# Side-chain swaps in a minibinder against a Nudix domain protein

The binder covers a surface of a Nudix domain protein from Rhodobacterales that is made of several strands, the loops around them and a neighboring helix. The strands offer mostly nonpolar side chains and serines, while charged residues lie toward the edges. The 63-residue minibinder meets this surface mainly with its third and fourth helices and the loop leading into helix 3.

Target sequence: MIKQLPISIPGARKGDVRSQFAALCYRVRRGKVQVLLITSRGSKRWIVPKGWPMNGQTPAKAALQEAWEEAGVTGRSVGGCLGVYSYDKTLPDKQVIPVVVLLYPVEVKALAKKFPEAGQRRRKWVSRKKAMKMVSEPELGRLIRDFDPRAGVTPDKNGAA

Starting binder sequence: MEAVLRRLGLTEADIERYRSLQRNHPSKRFSPETVANLAEAAADPELQARMRRSMRRLLRELA

This is the structural model for those sequences.
Amino acid sequence: MIKQLPISIPGARKGDVRSQFAALCYRVRRGKVQVLLITSRGSKRWIVPKGWPMNGQTPAKAALQEAWEEAGVTGRSVGGCLGVYSYDKTLPDKQVIPVVVLLYPVEVKALAKKFPEAGQRRRKWVSRKKAMKMVSEPELGRLIRDFDPRAGVTPDKNGAA
Amino acid sequence: MEAVLRRLGLTEADIERYRSLQRNHPSKRFSPETVANLAEAAADPELQARMRRSMRRLLRELA
Repeated sequence: MIKQLPISIPGARKGDVRSQFAALCYRVRRGKVQVLLITSRGSKRWIVPKGWPMNGQTPAKAALQEAWEEAGVTGRSVGGCLGVYSYDKTLPDKQVIPVVVLLYPVEVKALAKKFPEAGQRRRKWVSRKKAMKMVSEPELGRLIRDFDPRAGVTPDKNGAA
Repeated sequence: MEAVLRRLGLTEADIERYRSLQRNHPSKRFSPETVANLAEAAADPELQARMRRSMRRLLRELA
């Protein structure tokens, strides 16, 4: 059973463009940035941990919680939103809605062996360049490519993609 | 929603694309929670360029 909270806003309409929060889980090893990808449960596509907003939590905390539940990540939130991407979600009545996903960086301290969705998804450390090729959403790939958390290196200039 | 788009630095052409979308597909509004989440993220000027690019593409995809 997925533990993600449903869309919880009173007064939200069924066709609304909804939002989710995602974690870009990363580590730096020998000066190289690696990011953690996981497989989706159904189609086995490579994605980042993500889920619906959680009552009483900031977006960054919600993203960190999803990283724990889906990937066994322990770590910390390390800044604000990196950007947005979208995907199409098919609702039970066959309506397709776009979902906007806000991406937040999570510095990984450890990967647990026991966690809520252990065994349900594969997880893999990859370079940013490889992650860009593995994910399905072009905007997510660009956000990953442009992410640089290393000391003394600033993010790329506006529109550098 | 328009205020968020302007804060992100989207052009008047992009904002007109949003307005056209709302006229042509009134069921595709951004939920109030989505607008609030985007507004909060847009408050950080260091992040606006990445968000602008992604939001522009989203508006094209919704059209």

All structures and binding outcomes here are computed, and none has been tested by experiment. Each design is built from and compared with the template, meaning the best design so far, which at first is the starting binder. Swaps always refer to binder positions.

## N37H/Q48H

The predicted effect of N37H/Q48H is favorable for binding. In helix 3, N37 hydrogen-bonds to target S19 and rests against target F21 and L102. H37 keeps all of this and also reaches target P53, plausibly because its ring offers more surface while remaining polar. Loop position 48 has no stable contact before or after, but the swaps are not tested separately. This design becomes the template, and both histidines carry forward.

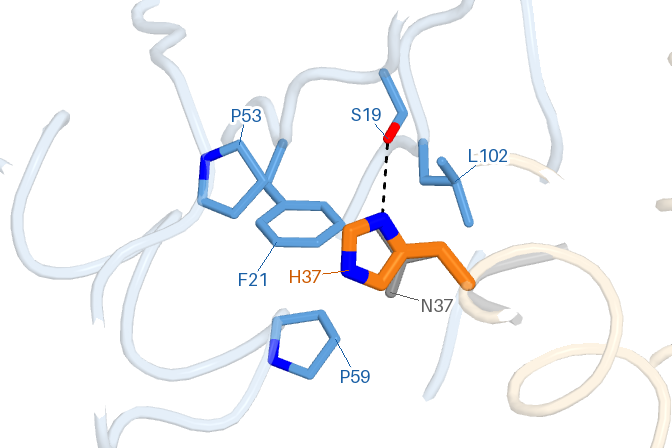
N37H beside target S19, F21, P53, P59 and L102, with the old side chain gray, the new one orange and target residues blue. Here and below, any dashes link polar atoms that lie close in one sampled model; only those that persist from model to model count as bonds in the text.

## K28F/E40V

K28F/E40V against this target: strongly unfavorable, by prediction. In the binder's loop, K28 lies against target P98, whereas F28 meets target V17 and V100. In helix 3, V40 gives up the faint touch of E40 on target P59, and binder E33 loses target I9. The new hydrophobic contacts bring no net benefit, though either swap could be responsible.

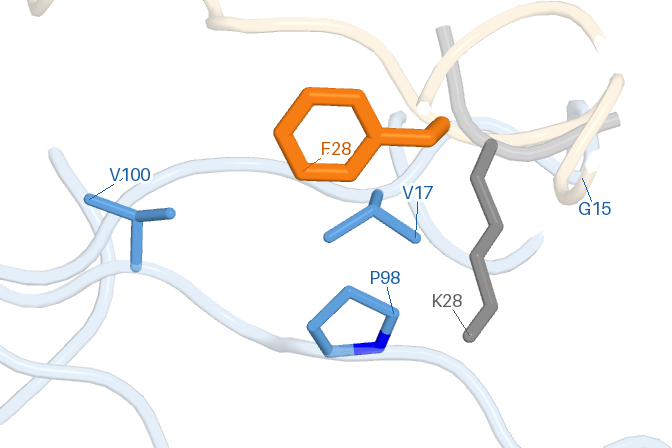
K28F with target G15, V17, P98 and V100.

## E61R

Carrying E61R, the binder is essentially unchanged from the template in predicted binding. Glutamate and arginine at this helix 4 position both hydrogen-bond to target S86. A serine hydroxyl can donate or accept, which may explain why reversing the charge matters so little. The template keeps E61.

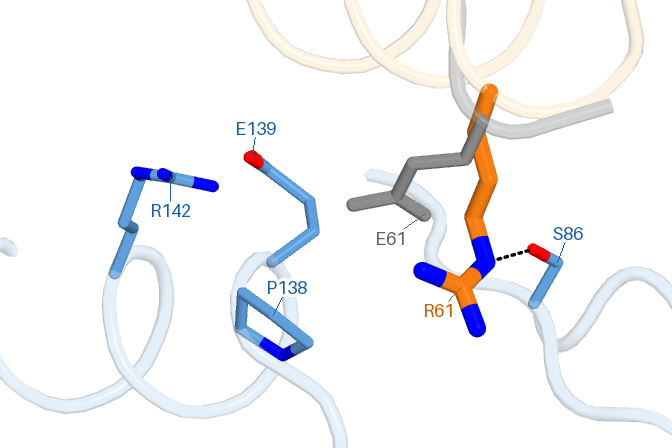
E61R with target S86, P138, E139 and R142.

## H37L/R53K

With H37L/R53K, the binder is expected to grip the target far worse. L37 touches target F21 and P59, but cannot hydrogen-bond to target S19 and leaves target P53 and L102. In helix 4, K53 fails to keep the salt bridge from R53 to target D146, despite its positive charge. Binder E33, T34 and L38 also lose contacts. Both helices give up a polar link, so the cost cannot be assigned to one.

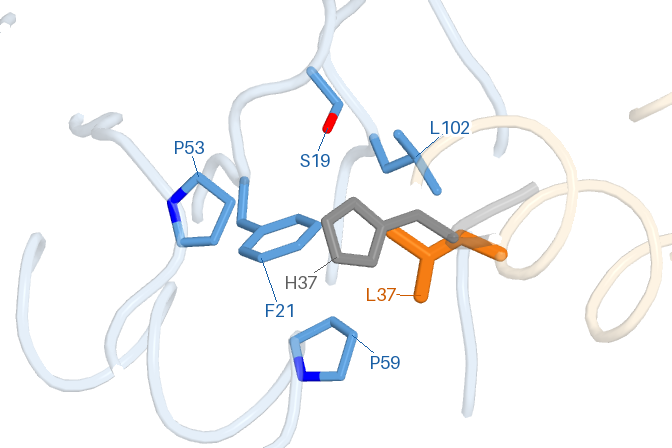
H37L with target S19, F21, P53, P59 and L102.

## L38V

If L38V is introduced, the predicted verdict for binding is impairment. L38 in helix 3 sits against target L102, which the shorter valine only grazes. Binder P32 gains contact with target G11 and A12, but this apparently does not make up for the looser hydrophobic fit.

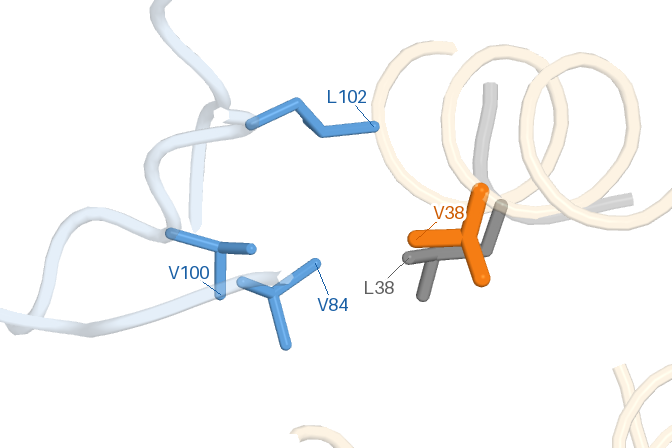
L38V with target V84, V100 and L102.

## R50L

The computed effect of R50L is unfavorable for binding. Near the start of helix 4, R50 leans on target L82, and leucine hardly reaches it. Binder P32 gains target G11, to no net advantage. Arginine's long, flexible chain seems to supply contact that a shorter, branched side chain cannot, even with a nonpolar partner.

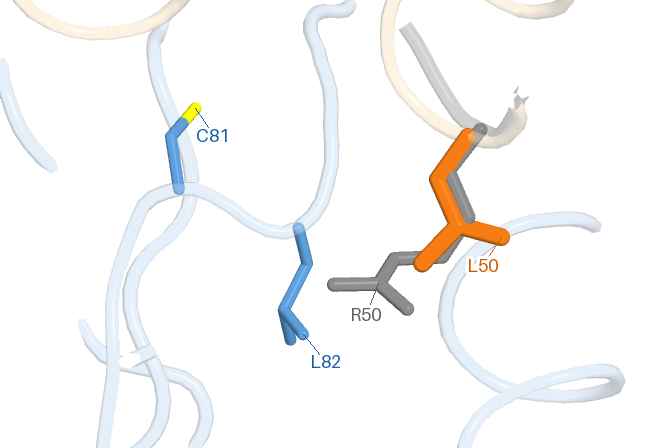
R50L with target C81 and L82.

## R50D

R50D against the target is predicted to be strongly unfavorable. D50 loses target L82 and only brushes target L143, and the whole binder shifts. Binder L47, S54 and R57 lose their contacts with target G80, G83 and R142, respectively. Aspartate is shorter still than leucine, and its charge may be unwelcome near target E139 and D146.

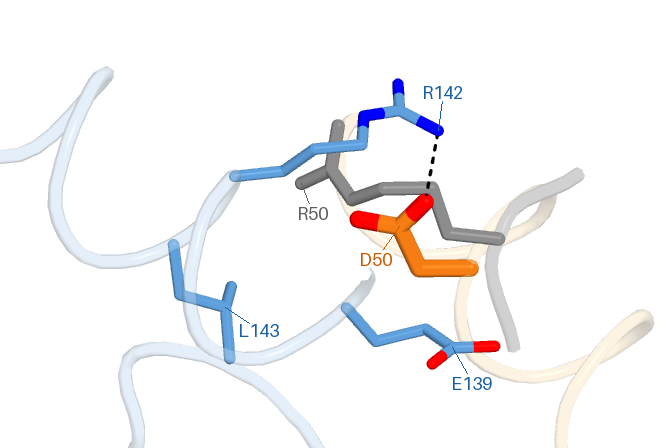
R50D with target E139, R142 and L143, the old binder laid onto the new pose.

## L38A

Carrying L38A, the binder is severely impaired in modelled binding relative to the template. It can no longer be placed reliably on the target, so its new contacts are unknown. Leucine, valine and alanine fare progressively worse here, suggesting that position 38 needs enough length to reach target L102.

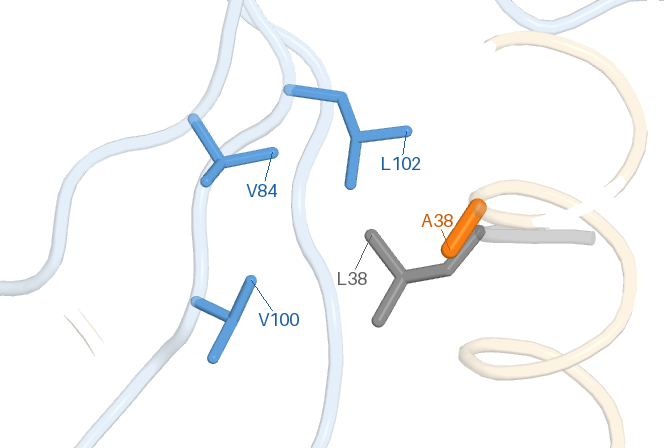
L38A with target V84, V100 and L102.

## E33Q

With E33Q, the binder is predicted to hold the target about as well as before. E33 in helix 3 lies against target I9 and P53, and glutamine touches both more lightly. Neither partner is charged, so the negative charge appears dispensable. The template keeps E33.

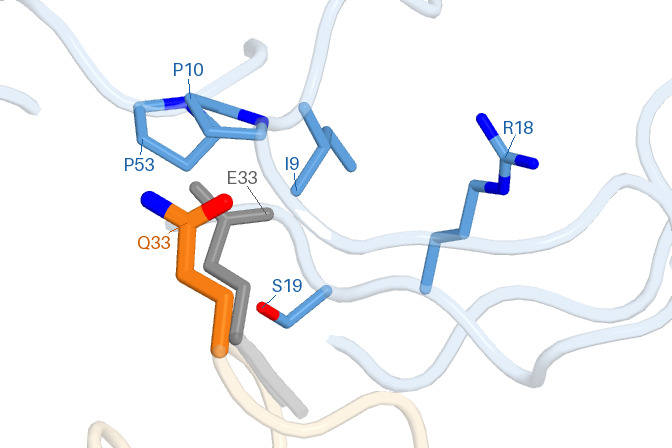
E33Q with target I9, P10, R18, S19 and P53.

## P32L/S54Y

Introducing P32L/S54Y brings a large predicted impairment, and the binder's placement becomes uncertain. In the template, P32 at the start of helix 3 only skims target G11 and D16. S54 in helix 4 nestles against target G83, V84 and E139 and hydrogen-bonds to the V84 backbone. Tyrosine may be too large for that space, although losing the proline could also contribute.

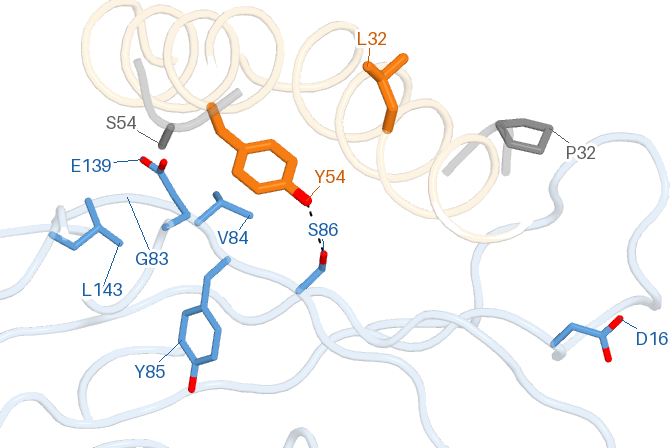
S54Y and P32L with target D16, G83, V84, Y85, S86, E139 and L143.

## S54D

The modelled effect of S54D is strongly unfavorable for binding, again with no dependable placement. This time the serine is replaced alone. Aspartate lacks its hydrogen-donating hydroxyl and would put a negative charge near target E139. Both replacements tried are consistent with a tight site that suits a small, neutral hydrogen-bonding residue.

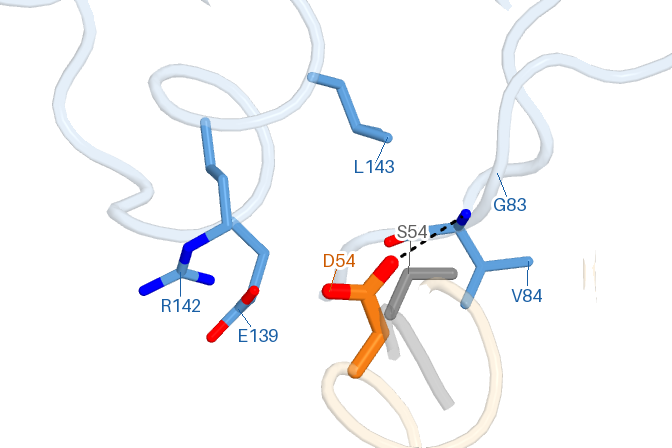
S54D with target G83, V84, E139, R142 and L143.

## K28F/R29N

K28F/R29N on this target: a large loss in predicted binding. In the binder's loop, R29 forms a salt bridge with target D16, hydrogen-bonds to the target G11 backbone and lies along target R13 despite their like charges. N29 retains only the backbone-to-backbone bond with target V17. F28 trades target P98 for V17, while binder E33 and A41 lose target I9 and C81. Both designs containing F28 fare badly, but neither isolates it.

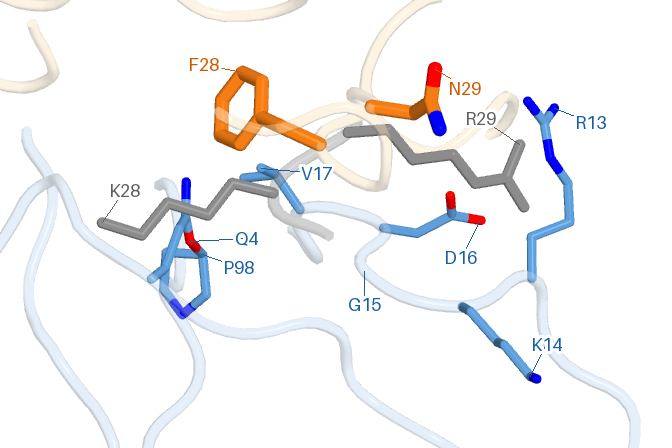
R29N and K28F with target Q4, R13, K14, G15, D16, V17 and P98.

## R29V/L38K

Carrying R29V/L38K, the binder falls far below the template in predicted binding and has no trustworthy position on the target. Valine cannot form the salt bridge that R29 makes with target D16, and lysine would bring a charge to the hydrophobic contact with target L102. Either change could be damaging.

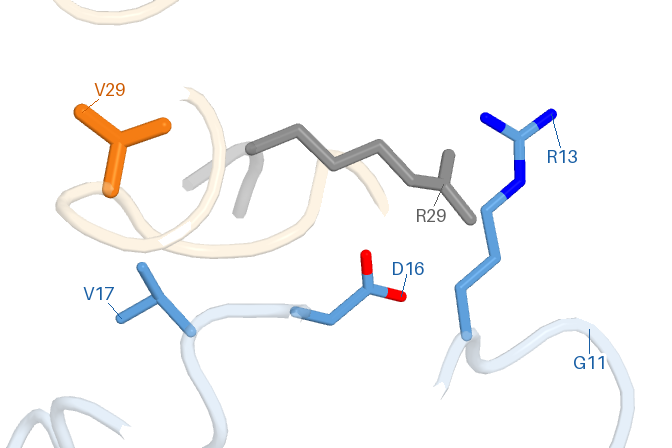
R29V with target G11, R13, D16 and V17, the variant laid onto the earlier design's pose.

## R29P/S31D

With R29P/S31D, the modelled grip on the target is much weaker. Both loop positions normally make backbone hydrogen bonds with target V17 and touch target D16. P29, which lacks a backbone NH, merely grazes target V100, and D31 lies against target R18 instead. Binder H37 loses target S19 and P53, and binder S54 loses its close fit to target V84. Disturbing the loop's backbone pairing seems to loosen both helices.

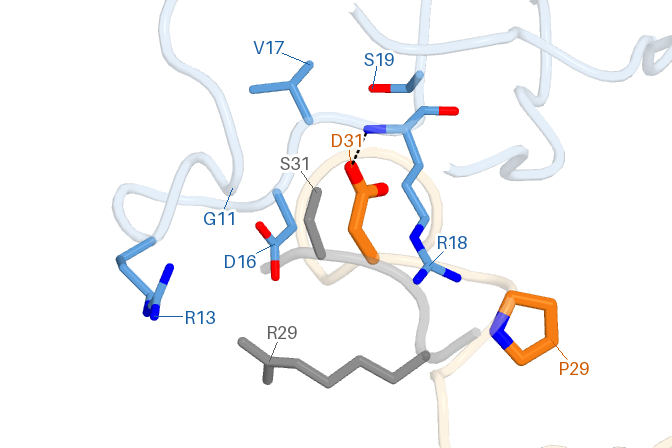
S31D and R29P with target G11, R13, D16, V17, R18 and S19.

## R29F

If R29F is introduced, binding is expected to suffer. F29 preserves the backbone bond to target V17 but loses arginine's contacts with target G11, R13 and D16, and binder S31 also leaves D16. This lone swap suggests that arginine's polar interactions matter beyond the backbone pairing, and that bulk cannot replace them.

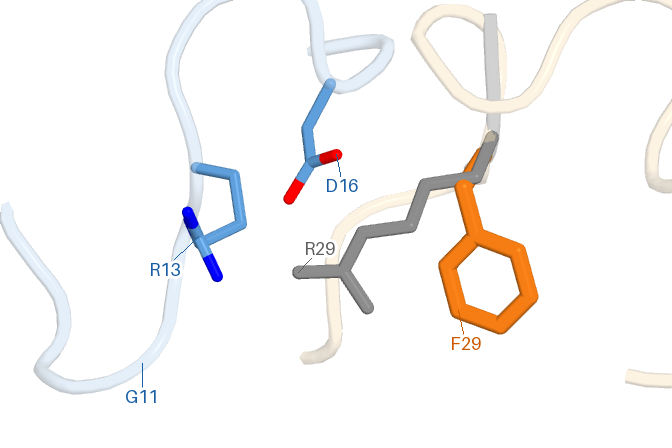
R29F with target G11, R13 and D16.

## F30I/T34F

The predicted effect of F30I/T34F is a steep decline in binding. Loop residue F30 covers target V17 and V100, whereas I30 only brushes V17. In helix 3, F34 spreads over target S19, V84, V100 and L102 but lacks threonine's hydrogen bonds to the target V17 and S19 backbone. Binder E33 gains a bond to S19, while H37 loses its own and L38 leaves target L102. The new ring may be crowding out its neighbors, though I30 could share the blame.

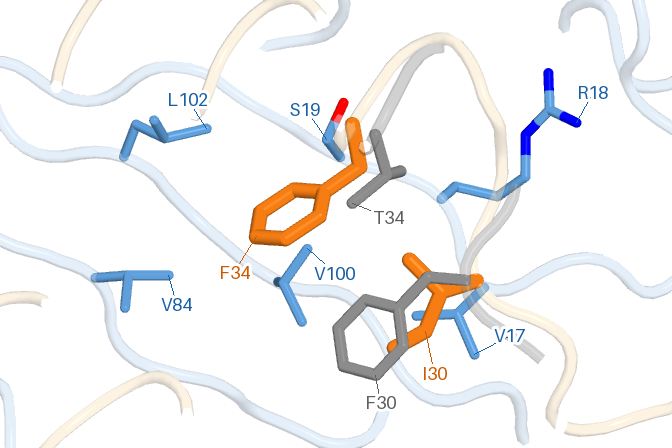
T34F and F30I with target V17, R18, S19, V84, V100 and L102.

## L58F/E61S

L58F/E61S against the target: unfavorable, as modelled. L58 in helix 4 lies on target V84, S86 and V100. F58 keeps the latter two and adds target V17 and P98, but leaves V84. The short S61 loses the hydrogen bond to target S86. Binder L47, R50 and S54 also lose target G80, L82 and G83, suggesting that the pair of swaps alters how the helix sits.

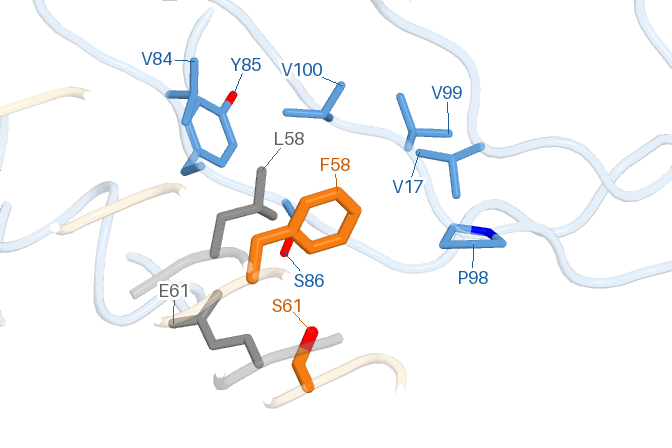
L58F and E61S with target V17, V84, Y85, S86, P98, V99 and V100.

## F30Y/E40W

Carrying F30Y/E40W, the binder is predicted to bind far less well than the template. Y30 keeps phenylalanine's contacts with target V17 and V100, and W40 reaches target P59 and Y104, where glutamate only skimmed P59. Binder R50 gains a hydrogen bond to the target L82 backbone, and binder M51 meets target V84. These contacts do not explain the decline.

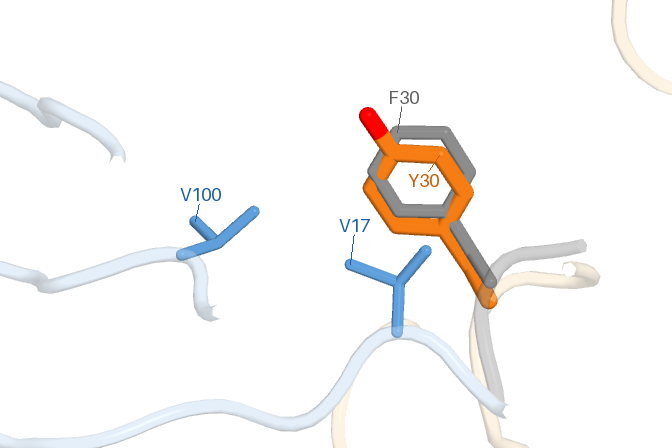
F30Y with target V17 and V100.

## A49P

With A49P, the binder is expected to grip the target better. Neither residue makes lasting contact with the target, but nearby binder M51 now rests on target V84. Position 49 begins helix 4, where proline is often well accommodated and may steady the backbone. The M51 contact also appears with F30Y/E40W, so it is unlikely to be the whole explanation. This design becomes the template.

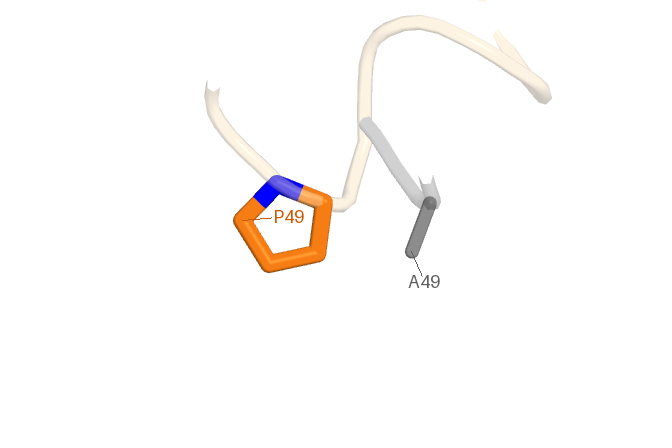
A49P, with no target residue close enough to be drawn.

## The resulting binder

The best design overall carries N37H/Q48H/A49P. Its predicted binding is far better than that of the starting binder, and its interface is modelled with confidence.

Final binder sequence: MEAVLRRLGLTEADIERYRSLQRNHPSKRFSPETVAHLAEAAADPELHPRMRRSMRRLLRELA

In this model, binder H48 touches target L82, and binder M51 lies across target C81, G83 and V84. Binder R50 now forms a salt bridge with target D146, while binder R57 keeps the one it had from the start with target E139.

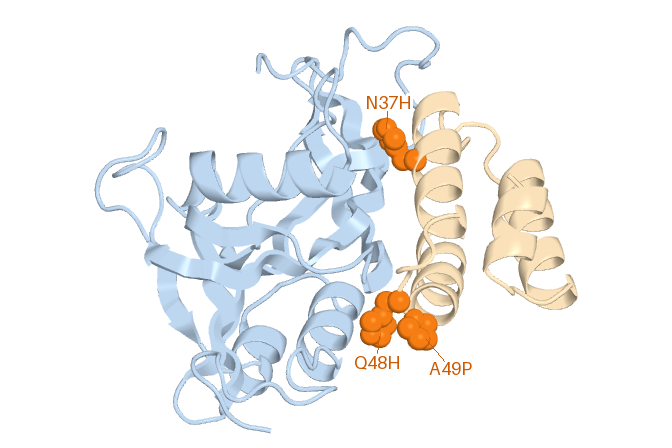
The whole final complex, with the target pale blue, the binder pale orange and side chains that differ from the start as orange spheres.

## What this target wants from a binder

The predictions favor a binder loop whose backbone pairs with target V17 at positions 29 and 31, with arginine at 29 to meet target D16 and F30 covering target V17 and V100. In helix 3, they favor hydrogen-bonding side chains near target S19, namely T34 and H37, followed by a full-length leucine at 38 against target L102.

In helix 4, they favor a long arginine at 50, a small serine at 54 against the target V84 backbone, and proline at the helix start. L58 over the target's strands and R57 beside target E139 complete the modelled interface. Binder positions 33 and 61 are more forgiving, accepting glutamine and arginine, respectively, with little predicted change.

Single swaps argue against shortening binder L38, replacing R29 or R50 with a hydrophobic residue, and placing aspartate at 50 or 54. Paired swaps also caution against proline in the pairing loop and new aromatic rings at 28, 34, 40, 54 or 58, although none of these is tested alone. Overall, the predictions favor close fit and intact polar links over added hydrophobic bulk.